# Substitutions in an antibody Fv against flagellar operon protein TIGR03826

## The starting design and how it sat

The starting design was a 222-residue antibody Fv modelled against flagellar operon protein TIGR03826 from Paenibacillaceae. Nothing here was measured: every structure and outcome is a computed prediction.

Starting design: VH: EVQLVQSGAEVKKPGASVKVSCKASGYTFLRYAIYWVRQAPGQGLEWIGEIVPFNGYTNFNEKFKSRATLTVDTSTSTAYLELSSLRSEDTAVYYCARGFGEPYWGQGTLVTVSS VL: DIQMTQSPSSLSASVGDRVTITCKASQNVGNLLAWFQQKPGKAPKGLIRSATKLQSGVPSRFSGSGSGTDFTLTISSLQPEDFATYYCQQLSDPPYTFGQGTKVEIK

Target, possibly one domain of the protein: MSRELSVAHCPGCGNVFQKNLRNLCSGCSAAEDAVLNALEQTLRRSRHLTNEQLSEATSIDVSRIRSLIRRGKLKLYDYPNLADACDLCESPVRQGKLCTKCMSRLKGDIAKDLEQKGQKKEHVFLSKFRR

This is the structural model for those sequences.
């Protein structure tokens, strides 16, 4: 049986480890699991905590909590005051990548850009389609 | 820099309502809970409640829950405390603060309730 | 509600003195305790979060210790600007109650 396994530097600590599906060495995997356990235990007692309050309660950096939320490791379903961050302004979002304000600004910027590029024929055509 | 600027002093009669504003600047308003705290003359601090701006969640000290309303206006980065059915014992300085033990407090709003 | 009891209620001290203020919670609050300083006519100012963590811009002569139910704020060498009233606040269970305060006065 061939055992040609590749190695990598762990993104958590820099140590060489044998590549795995999680892409973390065993030590960093255990550390992340401990962090997740602490966060989840605190949230069971206090479901209404914001990201910042959870950070204070657990002494885990808010940037680490946001990373876990972004990566889907900390689920938001049961915790109404936790949020991901908007890609543009870092305001809290619970769905998608952009907050409502940034989404509206982006849509307006796209519409203005299409107008400036002289796409009146397509604009009229699309308006007719949409009624 | 983080600033919380509150509305001016109010004089009210018993039974009336008061609405105190707290305008935040220097940070992302939606990210941080706002606490409301009051201090009667010569006395200590009393936590009234909190509001989470991005979704409107509130928690109240049970003592105030029936008379207090916390709201936010996210377009102006302003939090509001409304306290109804005022009594003379509601005379106090009312503070807003960025929550969970942070150093940022408003300057306070004196509410005087007298007949 | 979690009752927070501070000791002493007031104290007199001289510049340069080491000052110790205690705060006792009626229930275990873990490390979820903050300390505030308030000068007359002013809003409170946060000093310490999570029992031991100094807020940005707070002088290093301030320190906090303790966990669970017993907490201490220490001022290692009292300065003229430190004469104020100090409050603890638990942040474990709503309502997030304060201690009654400790007034530090010039001897």
């Amino acid at each position: 049986m061939s055992r040609e396994l590749s190695v990598a530097h762990c993104p958590g600590c820099g140590n060489v480890f044998q590549k795995n599906l999680r892409n973390l060495c065993s030590g960093c995997s255990a550390a992340e699991d401990a962090v997740l356990n602490a966060l989840e235990q605190t949230l069971r007692r206090s479901r209404h905590l914001t990201n910042e309050q959870l950070s204070e309660a657990t002494s885990i950096d808010v940037s680490r909590i946001r990373s876990l939320i972004r990566r889907g490791k900390l689920k938001l379903y049961d915790y109404p005051n936790l949020a991901d961050a908007c890609d543009l302004c870092e305001s809290p979002v619970r769905q998608g990548k952009l907050c409502t304000k940034c989404m509206s600004r982006l849509k307006g910027d796209i519409a203005k850009d299409l107008e400036q590029k002289g796409q009146k024929k397509e604009h009229v055509f699309l308006s007719k389609f949409r009624r | 820099e983080v600033q919380l600027v509150q509305s001016g002093a109010e004089v009210k009669k018993p039974g009336a309502s008061v609405k105190v504003s707290c305008k935040a600047s220097g940070y992302t308003f939606l990210r941080y809970a706002i606490y409301w705290v009051r201090q009667a003359p010569g006395q200590g601090l009393e936590w009234i409640g909190e509001i989470v701006p991005f979704n409107g969640y509130t928690n109240f000290n049970e003592k105030f829950k029936s008379r207090a309303t916390l709201t936010v206006d996210t377009s102006t980065s302003t939090a509001y405390l409304e306290l109804s059915s005022l009594r003379s014992e509601d005379t106090a300085v009312y503070y807003c603060a960025r929550g969970f033990g942070e150093p940022y407090w408003g300057q306070g709003t004196l509410v005087t309730v007298s007949s | 509600d979690i009752q927070m009891t501070q000791s002493p209620s007031s104290l007199s001290a001289s510049v340069g003195d080491r000052v110790t203020i205690t705060c006792k919670a009626s229930q275990n609050v873990g490390n979820l305790l903050a300390w505030f300083q308030q000068k007359p006519g002013k809003a409170p100012k946060g000093l310490i979060r999570s029992a031991t963590k100094l807020q940005s811009g707070v002088p290093s002569r301030f320190s906090g210790s303790g966990s669970g139910t017993d907490f201490t704020l220490t001022i290692s060498s009292l300065q003229p600007e430190d004469f104020a009233t100090y409050y603890c606040q638990q942040l474990s269970d709503p309502p997030y109650t304060f201690g009654q305060g400790t007034k530090v006065e010039i001897k």

Numbering runs sequentially along each chain. Binder residues are marked VH or VL; all others belong to the target.

CDR-H2 lay against target loops, with VH Phe54 on Asn81, Ala83, Pro92 and Arg94, VH Asn55 hydrogen-bonded to Asn81 and the Pro80 backbone, and VH Tyr57 alongside. In CDR-H1, VH Arg31 and VH Tyr32 met Glu52 on a target helix. Further along that helix, Glu56 touched VH Phe100, formed a salt bridge with VL Arg49 and hydrogen-bonded to VL Ser50. This Fv served as the first lead, and each design was built on the current lead.

## Design 1: VH Y57N and VL L32Y

When it came to VH Y57N with VL L32Y, predicted binding got far worse. VH Tyr57 had rested against His48, Pro80 and Asn81, and VL Leu32, in CDR-L1, against Ala57. No reliable pose emerged. Either losing the broad ring or crowding the helix could have been responsible, and both substitutions were dropped.

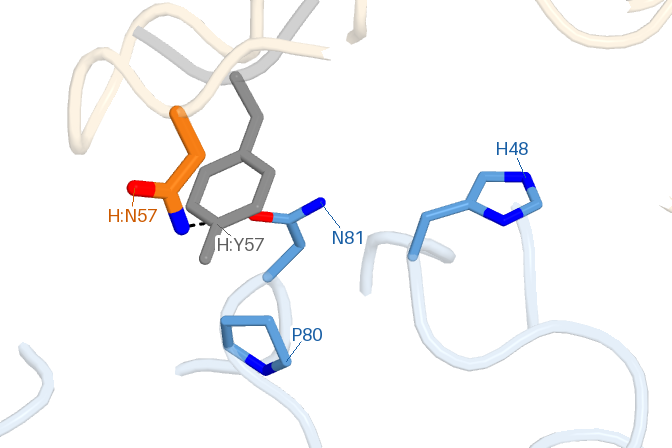
VH Y57N beside His48, Pro80 and Asn81, with the old side chain gray, the new one orange and target residues blue. Dashes in these pictures mark polar contacts in a single prediction; the discussion ignores those that don't recur across predictions.

## Design 2: VH N55W and VL N31G

Modelled binding after VH N55W and VL N31G was far worse than that of the current lead, which stayed. VL Asn31, in CDR-L1, had only grazed Ala57, whereas VH Asn55 had bonded to Pro80 and Asn81. Bulky tryptophan probably could not reproduce those hydrogen bonds, but the pose was uncertain and the glycine may have contributed.

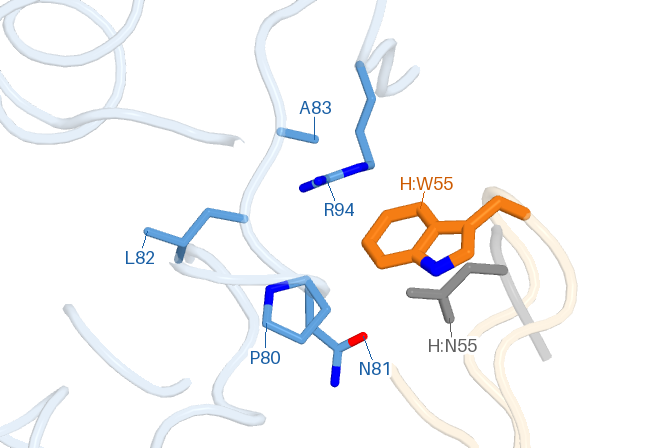
VH N55W with target Pro80, Asn81, Leu82, Ala83 and Arg94.

## Design 3: VL N31H

Introducing VL N31H raised predicted binding. Where asparagine had merely brushed Ala57, histidine hydrogen-bonded to the Glu56 backbone, and neighbouring VL Leu32 settled against Glu56 too. The longer reach of the imidazole apparently outweighed two losses: VH Val52 left Asn81, and VL Lys53 gave up a hydrogen bond to Ser59. This design became the current lead.

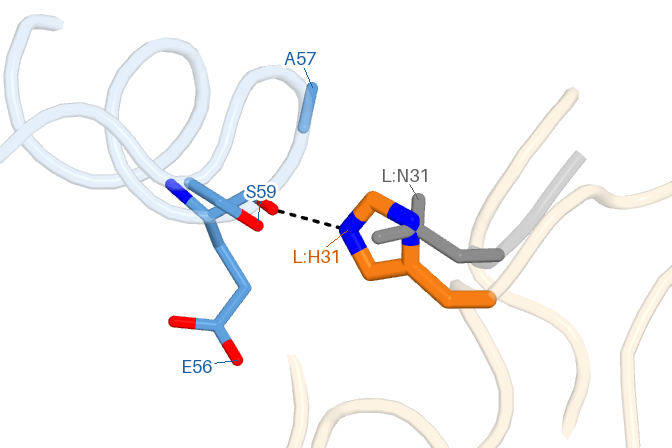
VL N31H with target Glu56, Ala57 and Ser59.

## Design 4: VH V52H and VL S50Y

The model suggested that VH V52H with VL S50Y left affinity far lower than before. VH Val52 in CDR-H2 had touched Thr50, and VL Ser50 in CDR-L2 had bonded to Glu56. The Fv could no longer be placed with confidence, perhaps because one or both sites lacked room for a ring. Neither substitution was kept.

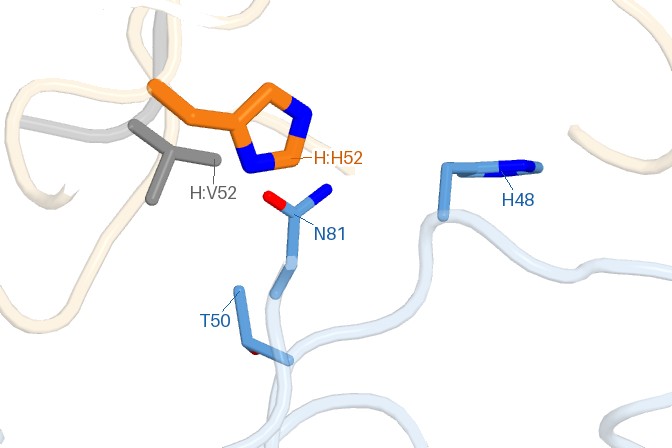
VH V52H with target His48, Thr50 and Asn81.

## Design 5: VH Y32R

Where VH Y32R was made, computed affinity fell sharply. The tyrosine had lain against Glu52. Although arginine could in principle pair with that acid, no dependable pose resulted, suggesting that the ring's shape mattered more than a complementary charge. The tyrosine stayed.

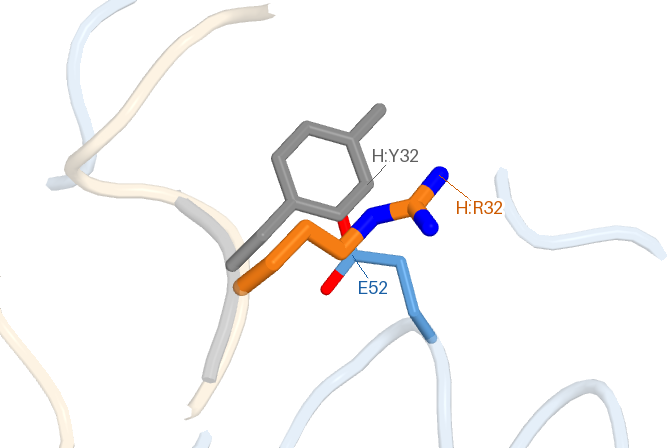
VH Y32R with target Glu52.

## Design 6: VH L30W

Following VH L30W, the complex was predicted to be about equally stable. Leucine at this CDR-H1 site had touched only Pro92. Tryptophan spread across Ala83, Asp84, Ala85, Ser91 and Pro92 and hydrogen-bonded to the Glu90 backbone. However, VH Arg31 lost its Glu52 salt bridge and its contact with Pro92. Gains and losses seemingly cancelled, and the current lead was retained.

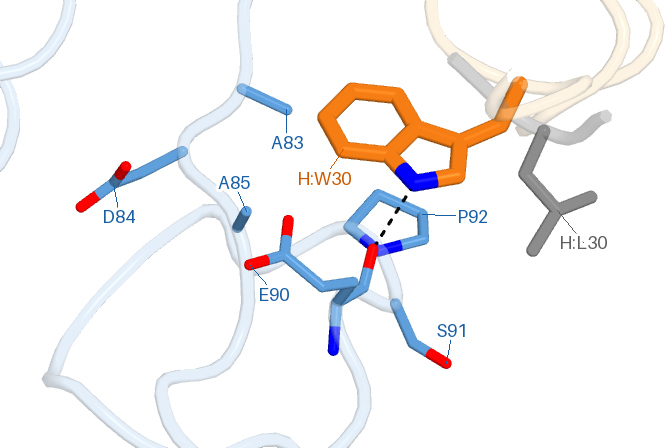
VH L30W with target Ala83, Asp84, Ala85, Glu90, Ser91 and Pro92.

## Design 7: VH A33Y

With VH A33Y, modelled binding got worse. The CDR-H1 alanine had scarcely reached Gln53, while tyrosine pressed against both Thr50 and Gln53. The salt bridge from VH Arg31 to Glu52 disappeared, so the added bulk may have disturbed more than it contributed. It was not carried forward.

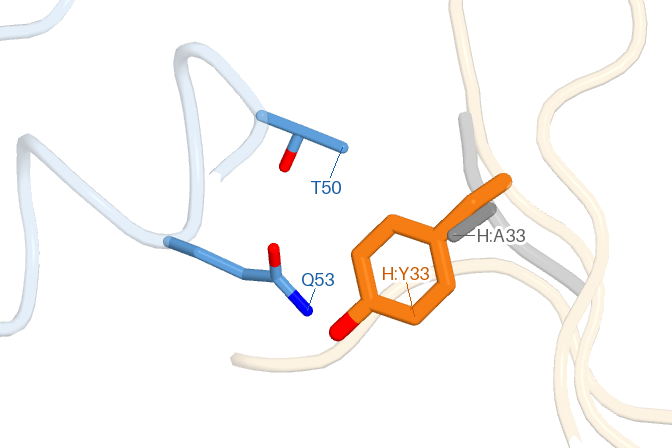
VH A33Y with target Thr50 and Gln53.

## Design 8: VH F54L

Predicted binding after VH F54L was far weaker than that of the current lead. Phenylalanine had spanned Asn81, Ala83, Pro92 and Arg94; leucine gave no trustworthy pose and was discarded. Since both are hydrophobic, this patch probably needed the ring's broad, flat face.

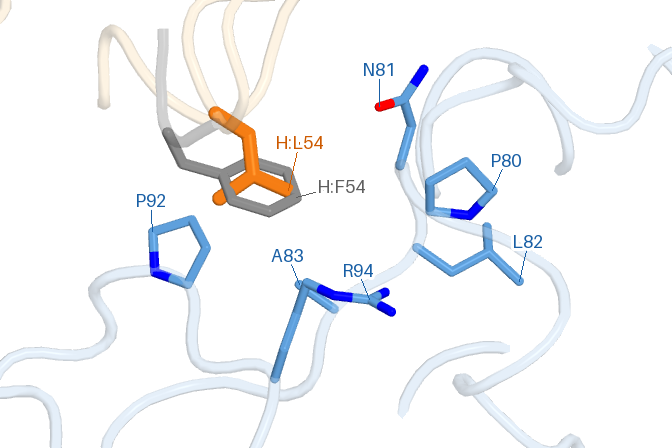
VH F54L with target residues including Asn81, Ala83, Pro92 and Arg94.

## Design 9: VL G30N and VL S92Y

Introducing VL G30N and VL S92Y improved computed binding. Neither original residue had touched the target consistently, and nor did the new VL Asn30 in CDR-L1. VL Tyr92 in CDR-L3, however, reached Arg45. Aromatic rings lie favorably against arginine, making this a plausible explanation, though neither substitution was tested alone. Both entered the current lead.

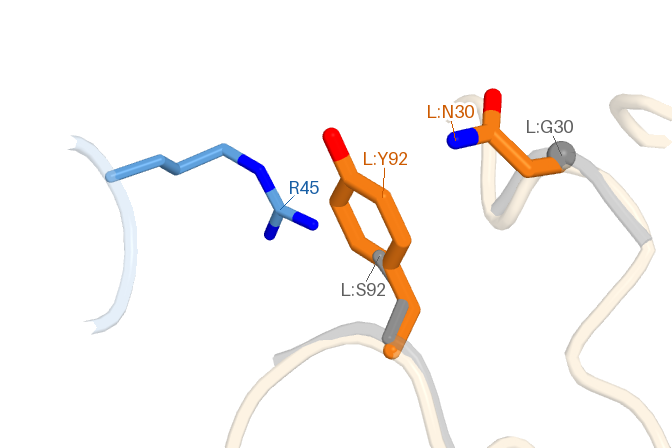
VL S92Y and VL G30N with target Arg45.

## Design 10: VH Y32F and VH F54S

According to the model, VH Y32F with VH F54S left affinity much lower. VH Phe32 touched Thr50 instead of Glu52, and VH Ser54 only skimmed Pro80 and Asn81, vacating the ring's patch. VH Phe100 gained Leu49, but VH Glu50 lost a hydrogen bond to Gln53 and VL Leu32 left Glu56. Such scattered changes suggested that the whole Fv had shifted. The pair was dropped.

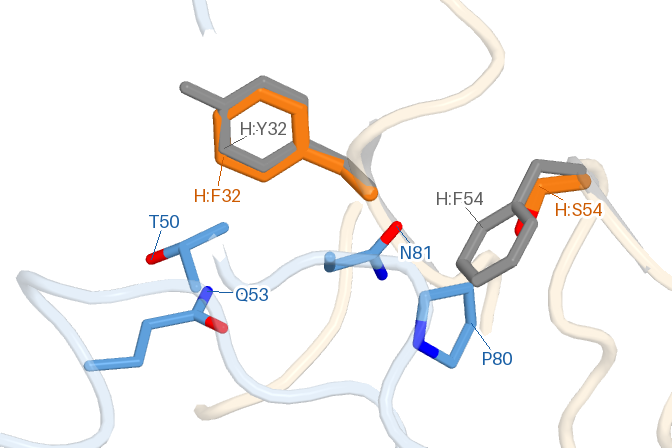
VH F54S and VH Y32F, with the old binder laid onto the new pose, beside target Thr50, Gln53, Pro80 and Asn81.

## Design 11: VH F54I and VH Y57R

Where VH F54I and VH Y57R were made, expected affinity dropped steeply. Both CDR-H2 rings were gone, one from the patch around Ala83 and Pro92, the other from His48 and Asn81. No convincing pose remained, consistent with these loops preferring aromatic partners. The current lead stood.

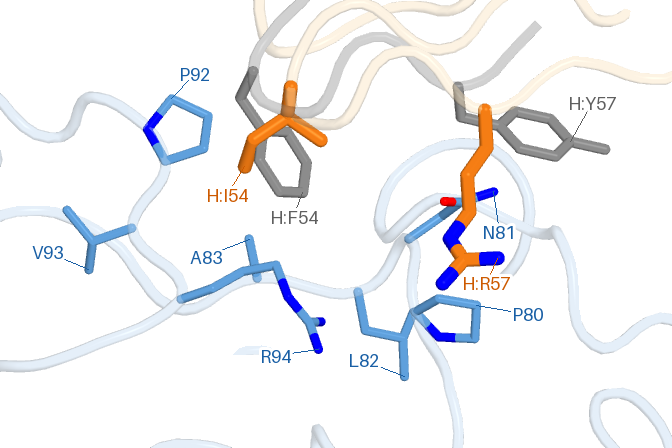
VH F54I and VH Y57R with target residues including Pro80, Asn81, Ala83, Pro92 and Arg94.

## Design 12: VH F100T

Following VH F100T, the modelled complex was about as stable as before. The CDR-H3 phenylalanine had contacted Gln53 and Glu56, and threonine kept only Gln53. This ring apparently added little against the polar helix, but the substitution brought no clear gain and was not adopted.

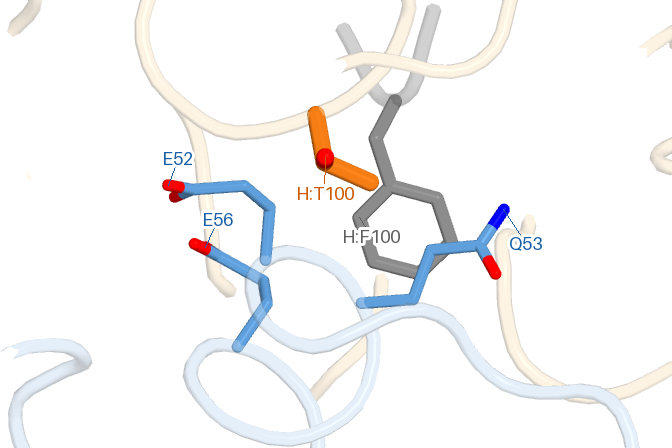
VH F100T with target Glu52, Gln53 and Glu56.

## Design 13: VL H31N

As for the reversion VL H31N, predicted binding got worse. Histidine had bonded to the Glu56 backbone and leaned on Ala57. Asparagine hardly reached Ser59, and VL Leu32 lost Glu56. This mirrored design 3, supporting the idea that histidine held CDR-L1 against the helix, and it stayed.

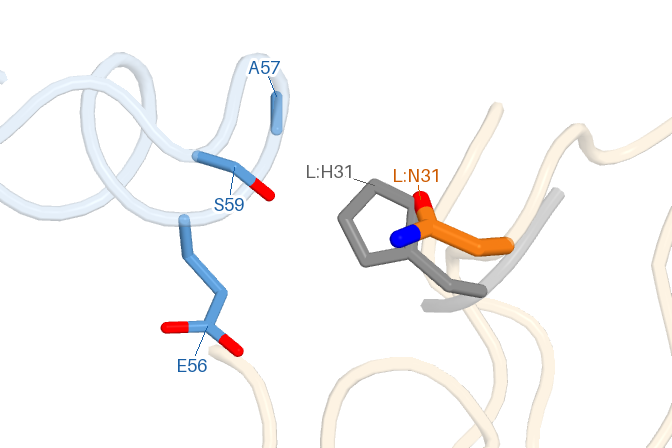
VL H31N with target Glu56, Ala57 and Ser59.

## Design 14: VH Y32K and VL Y92F

Computed binding after VH Y32K and VL Y92F was worse than that of the current lead. VH Lys32 stayed against Glu52 and added a salt bridge, and VL Phe92 still touched Arg45, but VH Phe54 lost Arg94. The cost could have come from removing the VH ring or the VL hydroxyl; the new charge pair did not appear to repay it. Neither was kept.

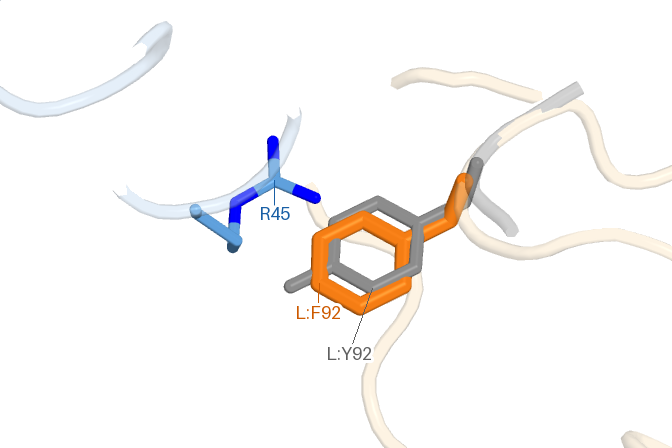
VL Y92F with target Arg45.

## Design 15: VH G99L

Introducing VH G99L strengthened predicted binding. Neither glycine nor leucine at this CDR-H3 position made lasting target contact. Instead, VH Tyr35 gained a hydrogen bond to Gln53, VH Phe100 reached Glu52, and the VH Gly101 backbone bonded to Glu56. Replacing flexible glycine may have steadied the loop in a shape suited to the helix. This became the current lead.

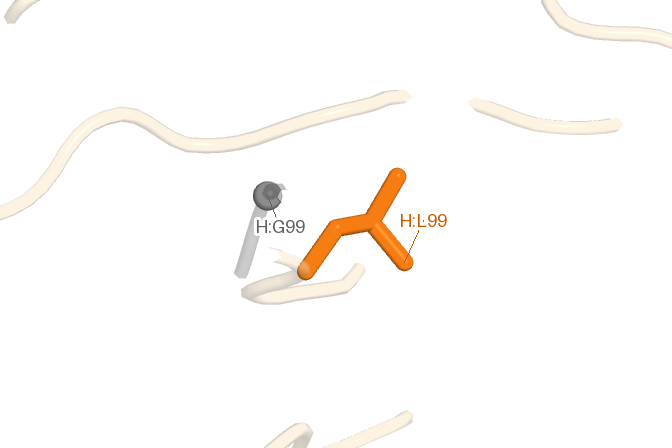
VH G99L, with no target residue close enough to be drawn.

## Design 16: VH N55D and VL H31A

The model suggested that VH N55D with VL H31A left affinity far lower, and the pose was unresolved. Aspartate lacks the amide hydrogens that VH Asn55 could donate near Pro80 and Asn81, while alanine cannot replace histidine's bond to the Glu56 backbone. Either loss could have mattered, and both substitutions were rejected.

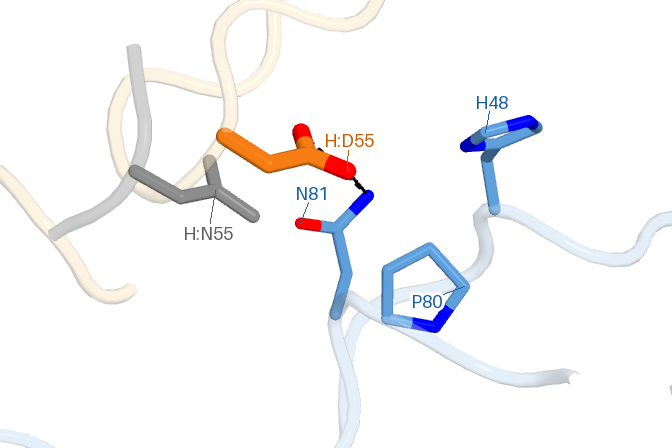
VH N55D with target His48, Pro80 and Asn81.

## The final design

Design 15 was the best overall, with predicted binding far better than at the start and a confidently modelled interface. It carried VH G99L, VL G30N, VL N31H and VL S92Y.

Final sequence: VH: EVQLVQSGAEVKKPGASVKVSCKASGYTFLRYAIYWVRQAPGQGLEWIGEIVPFNGYTNFNEKFKSRATLTVDTSTSTAYLELSSLRSEDTAVYYCARLFGEPYWGQGTLVTVSS VL: DIQMTQSPSSLSASVGDRVTITCKASQNVNHLLAWFQQKPGKAPKGLIRSATKLQSGVPSRFSGSGSGTDFTLTISSLQPEDFATYYCQQLYDPPYTFGQGTKVEIK

In this complex, VH Arg31 paired with Glu90 rather than Glu52 and remained near the like-charged Arg66. The contact between VL Tyr92 and Arg45 was no longer evident, leaving the explanation for design 9 tentative.

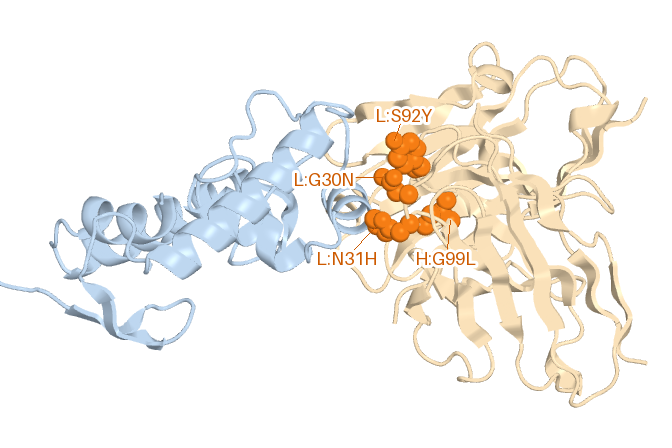
The whole final complex, with the target pale blue, the binder pale orange and side chains that differ from the start as orange spheres.

## What this target wants from a binder

Against the target loops around Asn81, the predictions favored an aromatic ring at VH Phe54, where even leucine fell far short. They also favored the neutral amide of VH Asn55 and the ring of VH Tyr57, although these were changed only in pairs.

Along the helix from Glu52 to Ala57, they favored VH Tyr32 against Glu52, VL His31 bonding to the Glu56 backbone, and hydrogen-bond partners for Gln53 and Glu56. VH Leu99 appeared to help indirectly, VL Asn30 and VL Tyr92 helped as a pair, and VH positions 30 and 100 each tolerated a quite different side chain.

The predictions argued against removing the CDR-H2 rings, placing a positive charge at VH position 32, or adding bulk at VH position 33 or jointly at VH 52 and VL 50. Extra contacts were no guarantee of improvement when they displaced existing ones.